A site that mixes hydrophobic side chains, arginines and exposed backbone poses a threefold problem: a binder has to cover the nonpolar surface, accommodate the charges and replace the hydrogen bonds to water that it removes. Here the site belonged to a transport-associated OB type 2 domain-containing protein from Hyphomicrobiales, and the binder was a nanobody.

Target: MVAIIRPERLRISTPGAPRSTDADQRQSVIGTVADTVYAGPLRKYHVQAGTRMLTVREHVASGQQVYSPGDQVRVDWLRSDVRFVTL

Starting nanobody: QVQLQESGGGLVQAGDSLRLSCAASGRSISPLIMGWFRQAPGKEREFVAASYDGEAYADSVKGRFTISRNNAKNTVYLQMNSLKPEDTAVYYCVAYEIDLYINLNNPNYADYWGQGTQVTVSS

Here is the predicted structure of the unmutated complex.
């Protein structure tokens, strides 16, 4: 039995950013950006949150907030995007 | 850090029910996967159940055990019905930090452990 969440289902924002209208269905953690990596149209953040390293993937768009190593960030996800699966 | 304390263990007869409780302190359990492991004498620790948005169960307990949580009370429960002598074990409350991949069956993936509560089922 495993629990999984895909990196494109994670969202990144500043800790004080307004919460979305679906906040009741979401969970979040505060973390620190460890690294930012670009792959074509994608930007990946590696975020240290407690003992875990989360990967957040987003599409590059103009006017976007971009985070740098050392930045404090909020990472959030829909609870339903955490899936229990049998391997 | 979160501290976990189990209660509700005891001695019962086969066919009986028990409800275990796990009180959490230090932080909210809301962002955590909560679960139960058990260890019978002379055996390895075995995954029993996990809860987040949904639930997962080991095949050996499916249909007999129910995990539930109350985030407002920071508490997790294990309702154990139709108990068998084979269910005799120390039951541990566990918590997992969210990650992209978690092997729930592997004890090393559980970040926080309670002290355990003994459940004994006599025939």
């Amino acid at each position: 039995m495993v629990a999984i969440i895909r990196p494109e289902r994670l969202r990144i924002s500043t800790p004080g950013a307004p919460r979305s209208t679906d906040a009741d269905q979401r969970q979040s953690v505060i973390g620190t950006v460890a690294d930012t990596v670009y792959a074509g149209p994608l930007r990946k953040y590696h975020v240290q949150a407690g003992t875990r390293m989360l990967t957040v993937r987003e599409h590059v768009a103009s006017g976007q907030q971009v985070y740098s190593p050392g930045d404090q960030v909020r990472v959030d996800w829909l609870r339903s995007d955490v899936r229990f699966v049998t391997l | 850090q979160v501290q976990l304390q189990e209660s509700g263990g005891g001695l019962v007869q086969a066919g009986d029910s028990l409800r275990l409780s796990c009180a959490a302190s230090g932080r909210s359990i809301s962002p955590l996967i909560m679960g139960w492991f058990r260890q019978a004498p002379g055996k390895e620790r075995e995954f029993v159940a996990a809860s987040y948005d949904g639930e997962a169960y080991a095949d050996s307990v499916k249909g007999r055990f129910t995990i539930s949580r109350n985030n407002a009370k920071n508490t997790v429960y294990l309702q154990m019905n139709s108990l068998k002598p084979e269910d005799t074990a120390v039951y541990y409350c566990v918590a997992y930090e969210i990650d992209l991949y978690i092997n729930l069956n592997n004890p090393n993936y559980a970040d926080y452990w309670g002290q355990g509560t003994q459940v004994t089922v006599s025939s």

All structures and binding effects below were computed, not measured. Numbering runs sequentially along each chain rather than by an antibody scheme. Each step mutated the template, the best nanobody so far.

The first step was Ile98Asn/Asn103Thr, in CDR3. Ile98 had packed against the target's Trp77 and Val82, while Asn103 grazed its Met1 and Val2. The modelled interaction became far weaker, with no reliable pose. Placing an amide against a hydrophobic patch was the likelier cause, though the mutations were not separated.

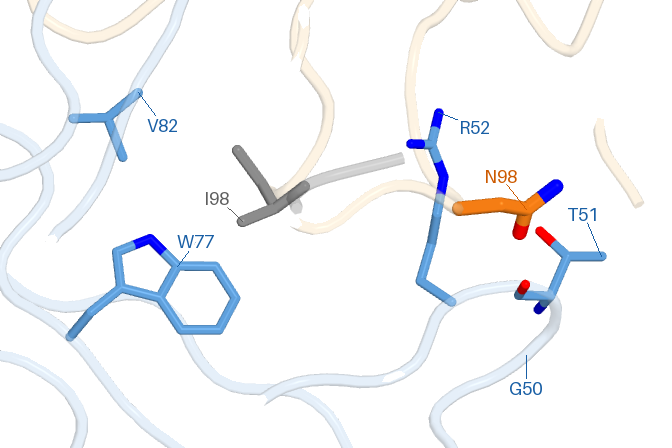
Ile98Asn overlaid on the template's pose near the target's Trp77 and Val82, with the old side chain gray, the new one orange and target residues blue. These views use one predicted model apiece and draw its polar contacts as dashes; the discussion ignores those that don't recur across predictions.

Ala50Ile/Leu104Ile changed two neighbours of the target's Phe84; Leu104 also lay against target residues Met1, Val2 and Ala3. Predicted binding weakened sharply, and no dependable complex emerged. Either β-branched side chain may have fitted poorly.

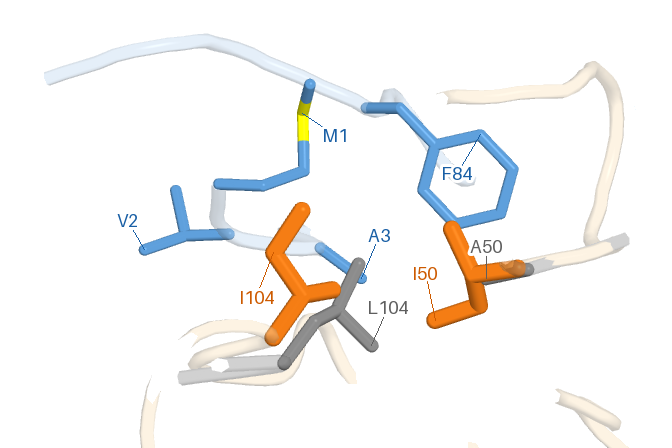
Ala50Ile/Leu104Ile overlaid on the template's pose beside the target's Met1, Val2, Ala3 and Phe84.

Glu97Asn replaced an acid resting against the target's Arg52. The modelled interaction got weaker. Asn97 kept the contact, so packing did not explain the result; losing negative charge near the arginine might have.

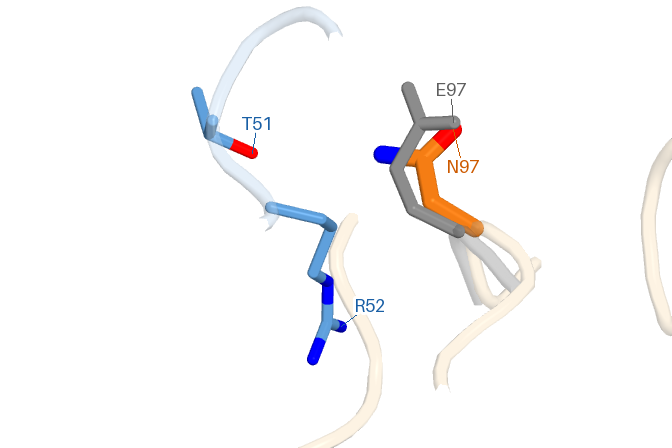
Glu97Asn with the target's Thr51 and Arg52.

Next came Tyr109Glu/Ala110Val. Tyr109 had hydrogen-bonded through its backbone to the target's Arg52, and Ala110 had no steady contact. The modelled interaction strengthened, and this variant became the template. Glu109 kept the bond and added a salt bridge to Arg52, a plausible source of the gain, though the contribution of Val110, still out of contact, was unknown. Elsewhere, the binder's Pro31 met the target's Gln27, and its Asp53 lost a salt bridge to the target's Arg79.

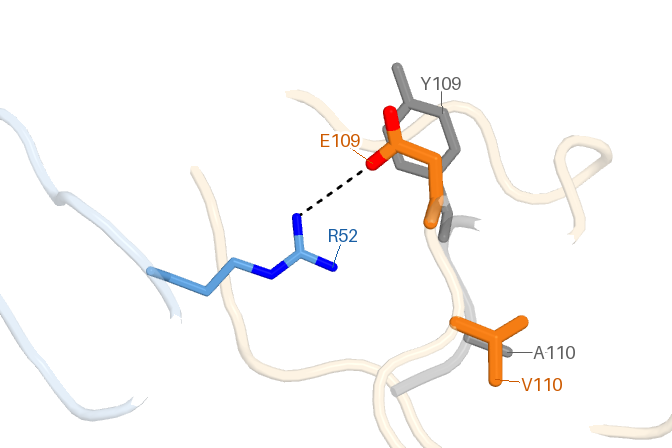
Tyr109Glu/Ala110Val with the target's Arg52.

In Glu55Thr/Leu100Asn/Asp111Ala, Glu55 had only brushed the target's Phe84. Leu100 had paired backbones with target Ile5 and packed on Ile5, Pro7 and Thr55, while Asp111 had bonded to target Thr51 and Arg52. The modelled interaction grew stronger, and all three mutations entered the template. Asn100 kept the pairing and added hydrogen bonds to the backbone of the target's Ile5 and Thr55, as an amide is well suited to do. These may have outweighed the contacts lost at position 111.

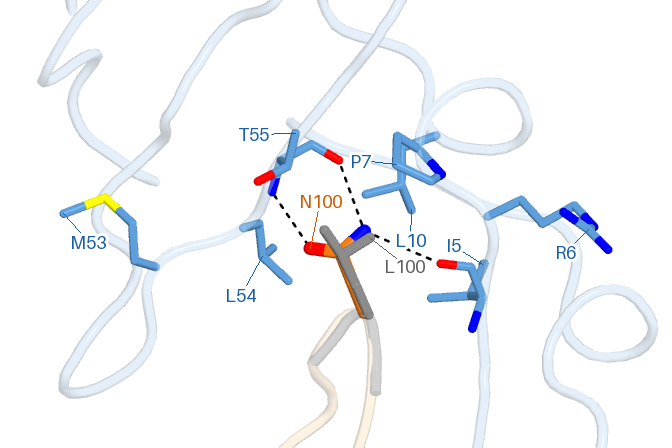
Leu100Asn among the target's Ile5, Pro7 and Thr55.

Ser30Asp altered a CDR1 hydrogen-bond partner of the target's Gln27. Predicted binding was essentially unchanged, so the template stood. Asp30 kept that bond and formed a salt bridge with target Arg79, whose benefit may have been cancelled by the cost of desolvating the charges.

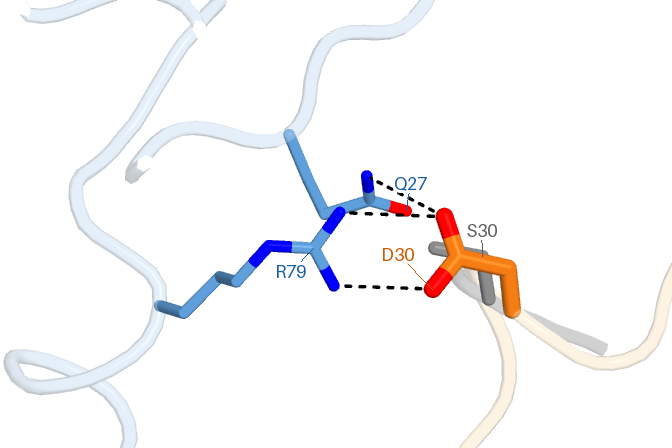
Ser30Asp with the target's Gln27 and Arg79.

Asp53Arg/Tyr57Phe/Asn100Lys involved Asp53, against the target's Arg79 and Ser80, Tyr57, at the fringe of its Met1, and the backbone-binding Asn100. The modelled interaction was much weaker, and the pose uncertain. Arg53 could have repelled Arg79, and lysine could not have both donated and accepted hydrogen bonds as the amide could.

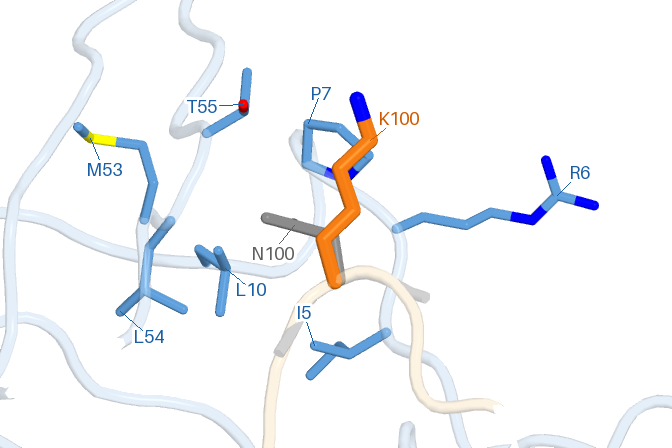
Asn100Lys with the target's Ile5, Pro7 and Thr55.

Ser30Gly/Tyr52Phe/Gly54Asn removed hydroxyls bonded to the target's Gln27 and Trp77, respectively, and enlarged a glycine near its Phe84. The modelled interaction held level, and the template was kept. Phe52 retained the tyrosine's packing on target Arg79, Val82 and Phe84, suggesting that the ring mattered more than its hydroxyl. New contacts of Gly30 with Arg79 and Asn54 with Phe84 may also have compensated.

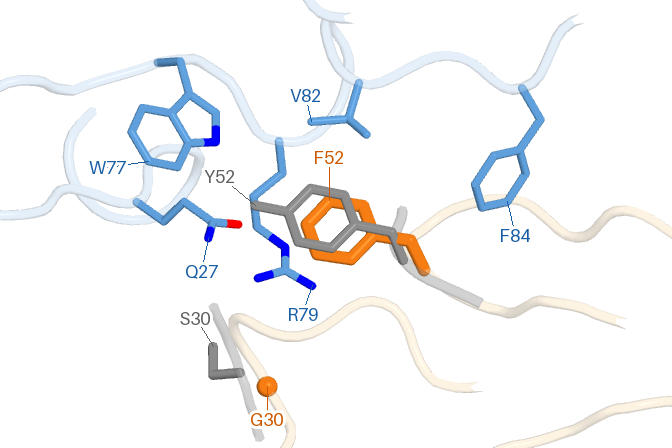
Tyr52Phe and Ser30Gly with the target's Gln27, Trp77, Arg79, Val82 and Phe84.

Ser51Tyr/Tyr57Trp/Ile98Leu changed two residues marginally touching the target's Phe84 and Met1, plus the isoleucine on its Trp77 and Val82. The result was a weaker modelled interaction. Leu98 kept its partners and added target Ile5, while Tyr51 made no lasting contact. Trp57 packed on Met1 and Phe84 as the binder's Ala56 lost both, so added bulk may have displaced a better fit.

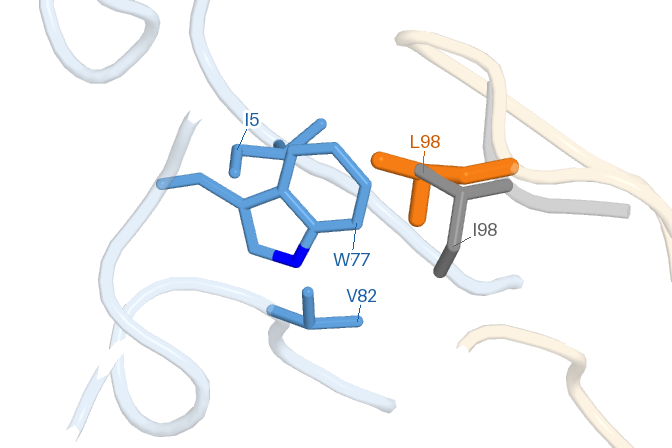
Ile98Leu with the target's Ile5, Trp77 and Val82.

Pro31Phe/Asp53Glu/Leu104Ile acted on residues facing, in turn, the target's Gln27, its Arg79 and Ser80, and its N-terminus and Phe84. Predicted binding hardly moved, and none was adopted. Phe31 packed on Gln27, and Glu53 formed a salt bridge with Arg79. Ile104 kept leucine's backbone bond to target Met1 but lost Val2 and Ala3. Its tolerance here pointed to Ala50Ile as the likelier culprit earlier.

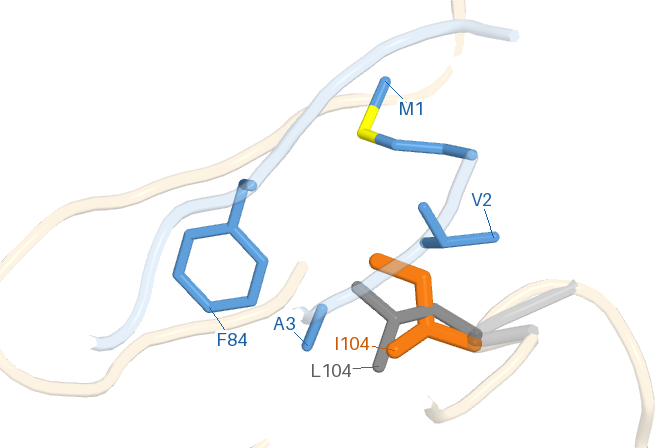
Leu104Ile with the target's Met1, Val2, Ala3 and Phe84.

Ser30Asn/Asp53Gln put amides at the contacts with the target's Gln27 and Arg79. The modelled interaction stayed about the same, as did the template. Asn30 lost the hydrogen bond to Gln27 while Gln53 gained one to Arg79, perhaps an even trade.

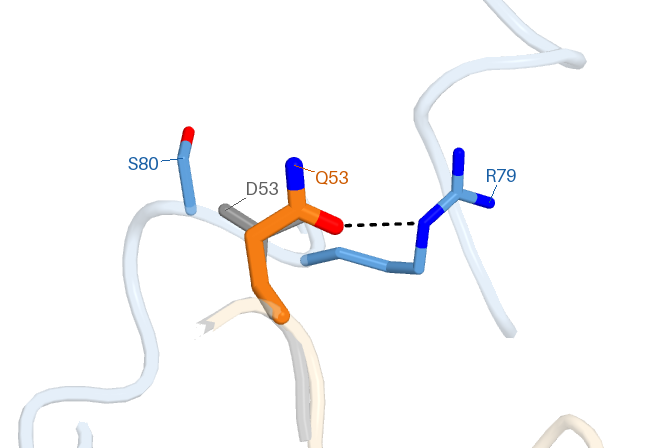
Asp53Gln with the target's Arg79 and Ser80.

In Thr55Asn/Asp99Leu/Leu104Glu, the binder's Thr55 had skimmed the target's Phe84, Asp99 had formed a salt bridge with its Arg52, and Leu104 had covered its N-terminus and Phe84. The modelled interaction weakened greatly, leaving no credible pose. A carboxylate among the nonpolar neighbours of position 104 was probably costly, and the loss of Asp99's charge may have contributed.

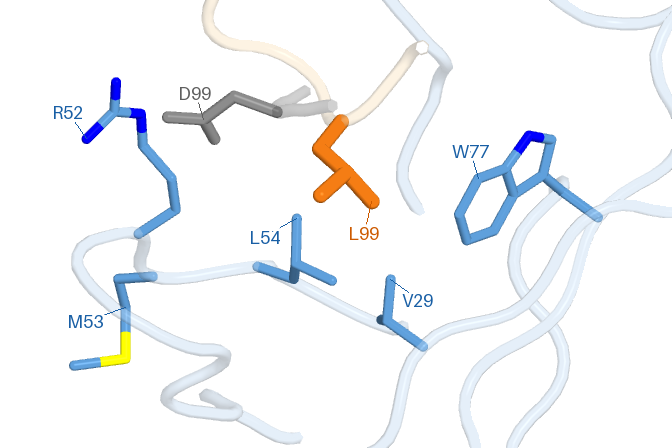
Asp99Leu with the target's Arg52, Leu54 and Trp77.

Ala50Arg/Tyr52Asp/Leu104Ile changed three residues that all packed on the target's Phe84. Predicted binding was far weaker, and the nanobody could not be placed reliably. Since Ile104 had been tolerated, the likelier causes were crowding at position 50 and a charge replacing the ring at 52.

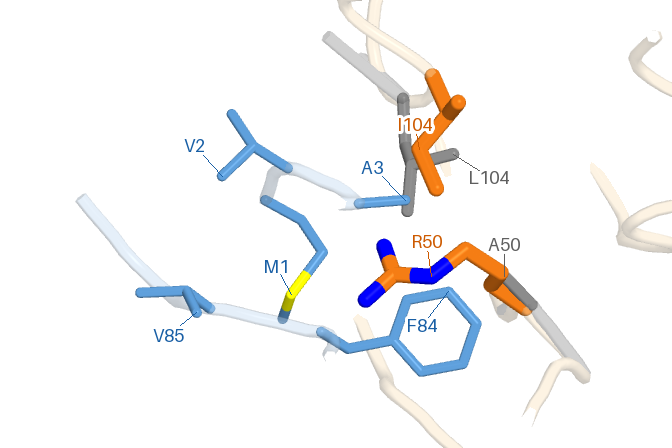
Leu104Ile and Ala50Arg overlaid on the template's pose near the target's Met1, Ala3 and Phe84.

Asn100Leu/Asn105Ile replaced amides bonded to the target's backbone, the first at Ile5 and Thr55, the second at Met1. A much weaker modelled interaction followed. Leu100 kept its backbone pairing and packed on target Ile5, Leu10, Leu54 and Thr55, but Ile105 scarcely reached Met1. Packing apparently could not replace the side-chain hydrogen bonds. Leu100 had been workable in the starting design, so Asn105Ile may have accounted for much of the loss.

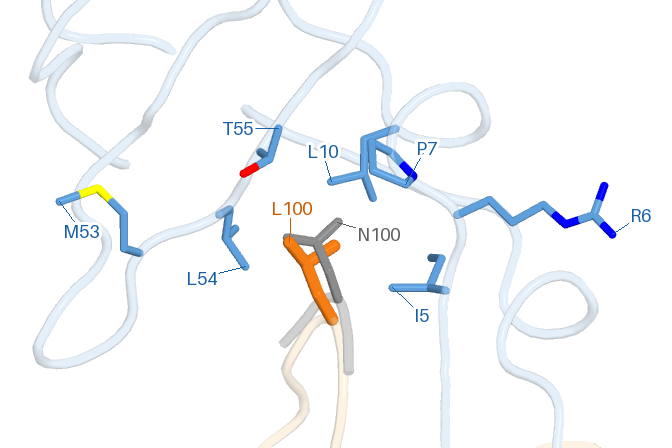
Asn100Leu among the target's Ile5, Leu10, Leu54 and Thr55.

Ser51Val/Asp53His altered a glancing contact with the target's Phe84 and the packing on its Arg79 and Ser80. The modelled interaction was little changed, and the template remained. Both new residues kept those contacts, again suggesting that position 53 needed no acid.

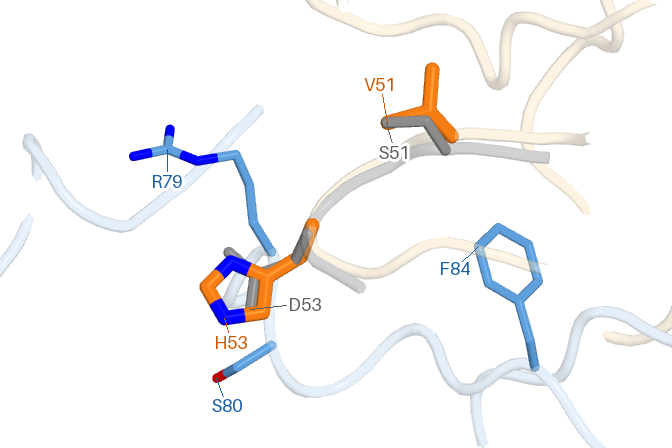
Asp53His and Ser51Val with the target's Arg79, Ser80 and Phe84.

Thr55Trp/Asp99Phe/Glu109Trp put aromatic rings at the edge of the target's Phe84 and in place of two acids contacting its Arg52. Predicted binding stayed comparable, and the variant was set aside. Trp55 remained peripheral and Trp109 lost contact, but Phe99 packed on Arg52. A cation–π contact may have substituted for the salt bridge, so these acids did not appear indispensable.

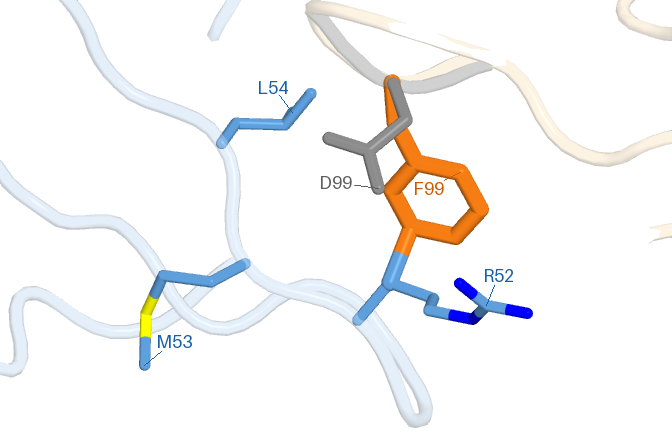
Asp99Phe with the target's Arg52, Met53 and Leu54.

Ala111Asp restored the starting residue where alanine had no steady target contact. The modelled interaction got stronger, giving a new template. Asp111 regained a hydrogen bond to the target's Thr51 and a salt bridge to its Arg52. The earlier triple mutation had thus probably succeeded despite Asp111Ala.

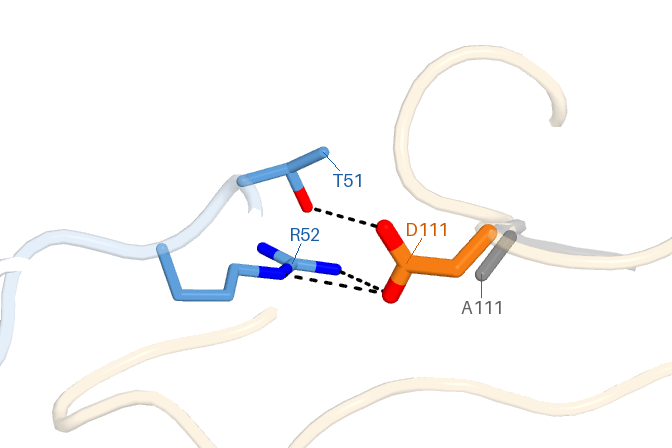
Ala111Asp with the target's Thr51 and Arg52.

Pro31Tyr enlarged a residue packed on the target's Gln27. The modelled interaction showed no real change, and the template was retained. Tyr31 kept the packing and bonded to Gln27 through its backbone, but the binder's Ser30 lost its bond there and Ile98 left the target's Val82, apparently offsetting any gain.

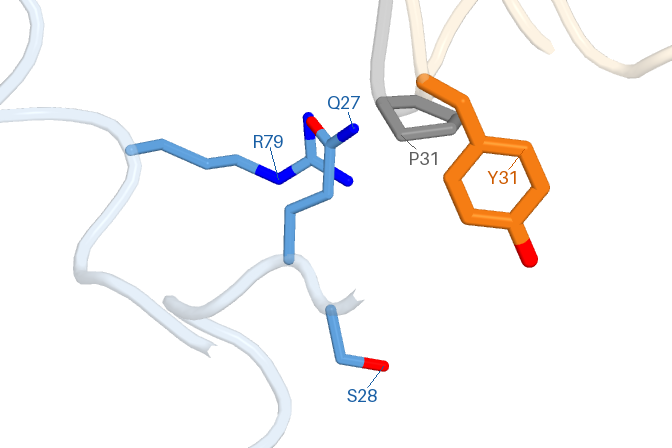
Pro31Tyr with the target's Gln27, Ser28 and Arg79.

The best design was therefore the template made by Ala111Asp, differing from the start by Glu55Thr/Leu100Asn/Tyr109Glu/Ala110Val. Its modelled interaction was far stronger than the original's, and its interface was predicted with confidence.

Final nanobody: QVQLQESGGGLVQAGDSLRLSCAASGRSISPLIMGWFRQAPGKEREFVAASYDGTAYADSVKGRFTISRNNAKNTVYLQMNSLKPEDTAVYYCVAYEIDNYINLNNPNEVDYWGQGTQVTVSS

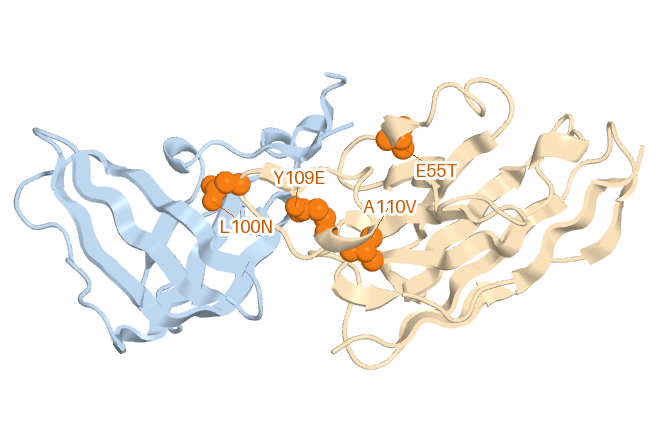
The whole final complex, with the target pale blue, the nanobody pale orange and side chains differing from the start as orange spheres.

The predictions favored a CDR3 that paired its backbone at positions 100, 102 and 104 with the target's Ile5, Ala3 and Met1, while Asn100 and Asn105 satisfied further target backbone groups. They favored acids around the target's Arg52, most clearly Asp111 and Glu97, with Asp99 and Glu109 more replaceable. The target's Trp77, Val82 and Phe84 appeared to want fitted nonpolar partners: isoleucine at binder position 98, leucine or isoleucine at 104, an aromatic ring at 52 and a small residue at 50. Binder positions 30, 31 and 53 accepted variety without predicted gain. The changes to avoid, inferred mostly from combined mutations, were charge or excess bulk near the target's Phe84, a polar residue at binder position 98, arginine facing the target's Arg79, and loss of the backbone-binding amides.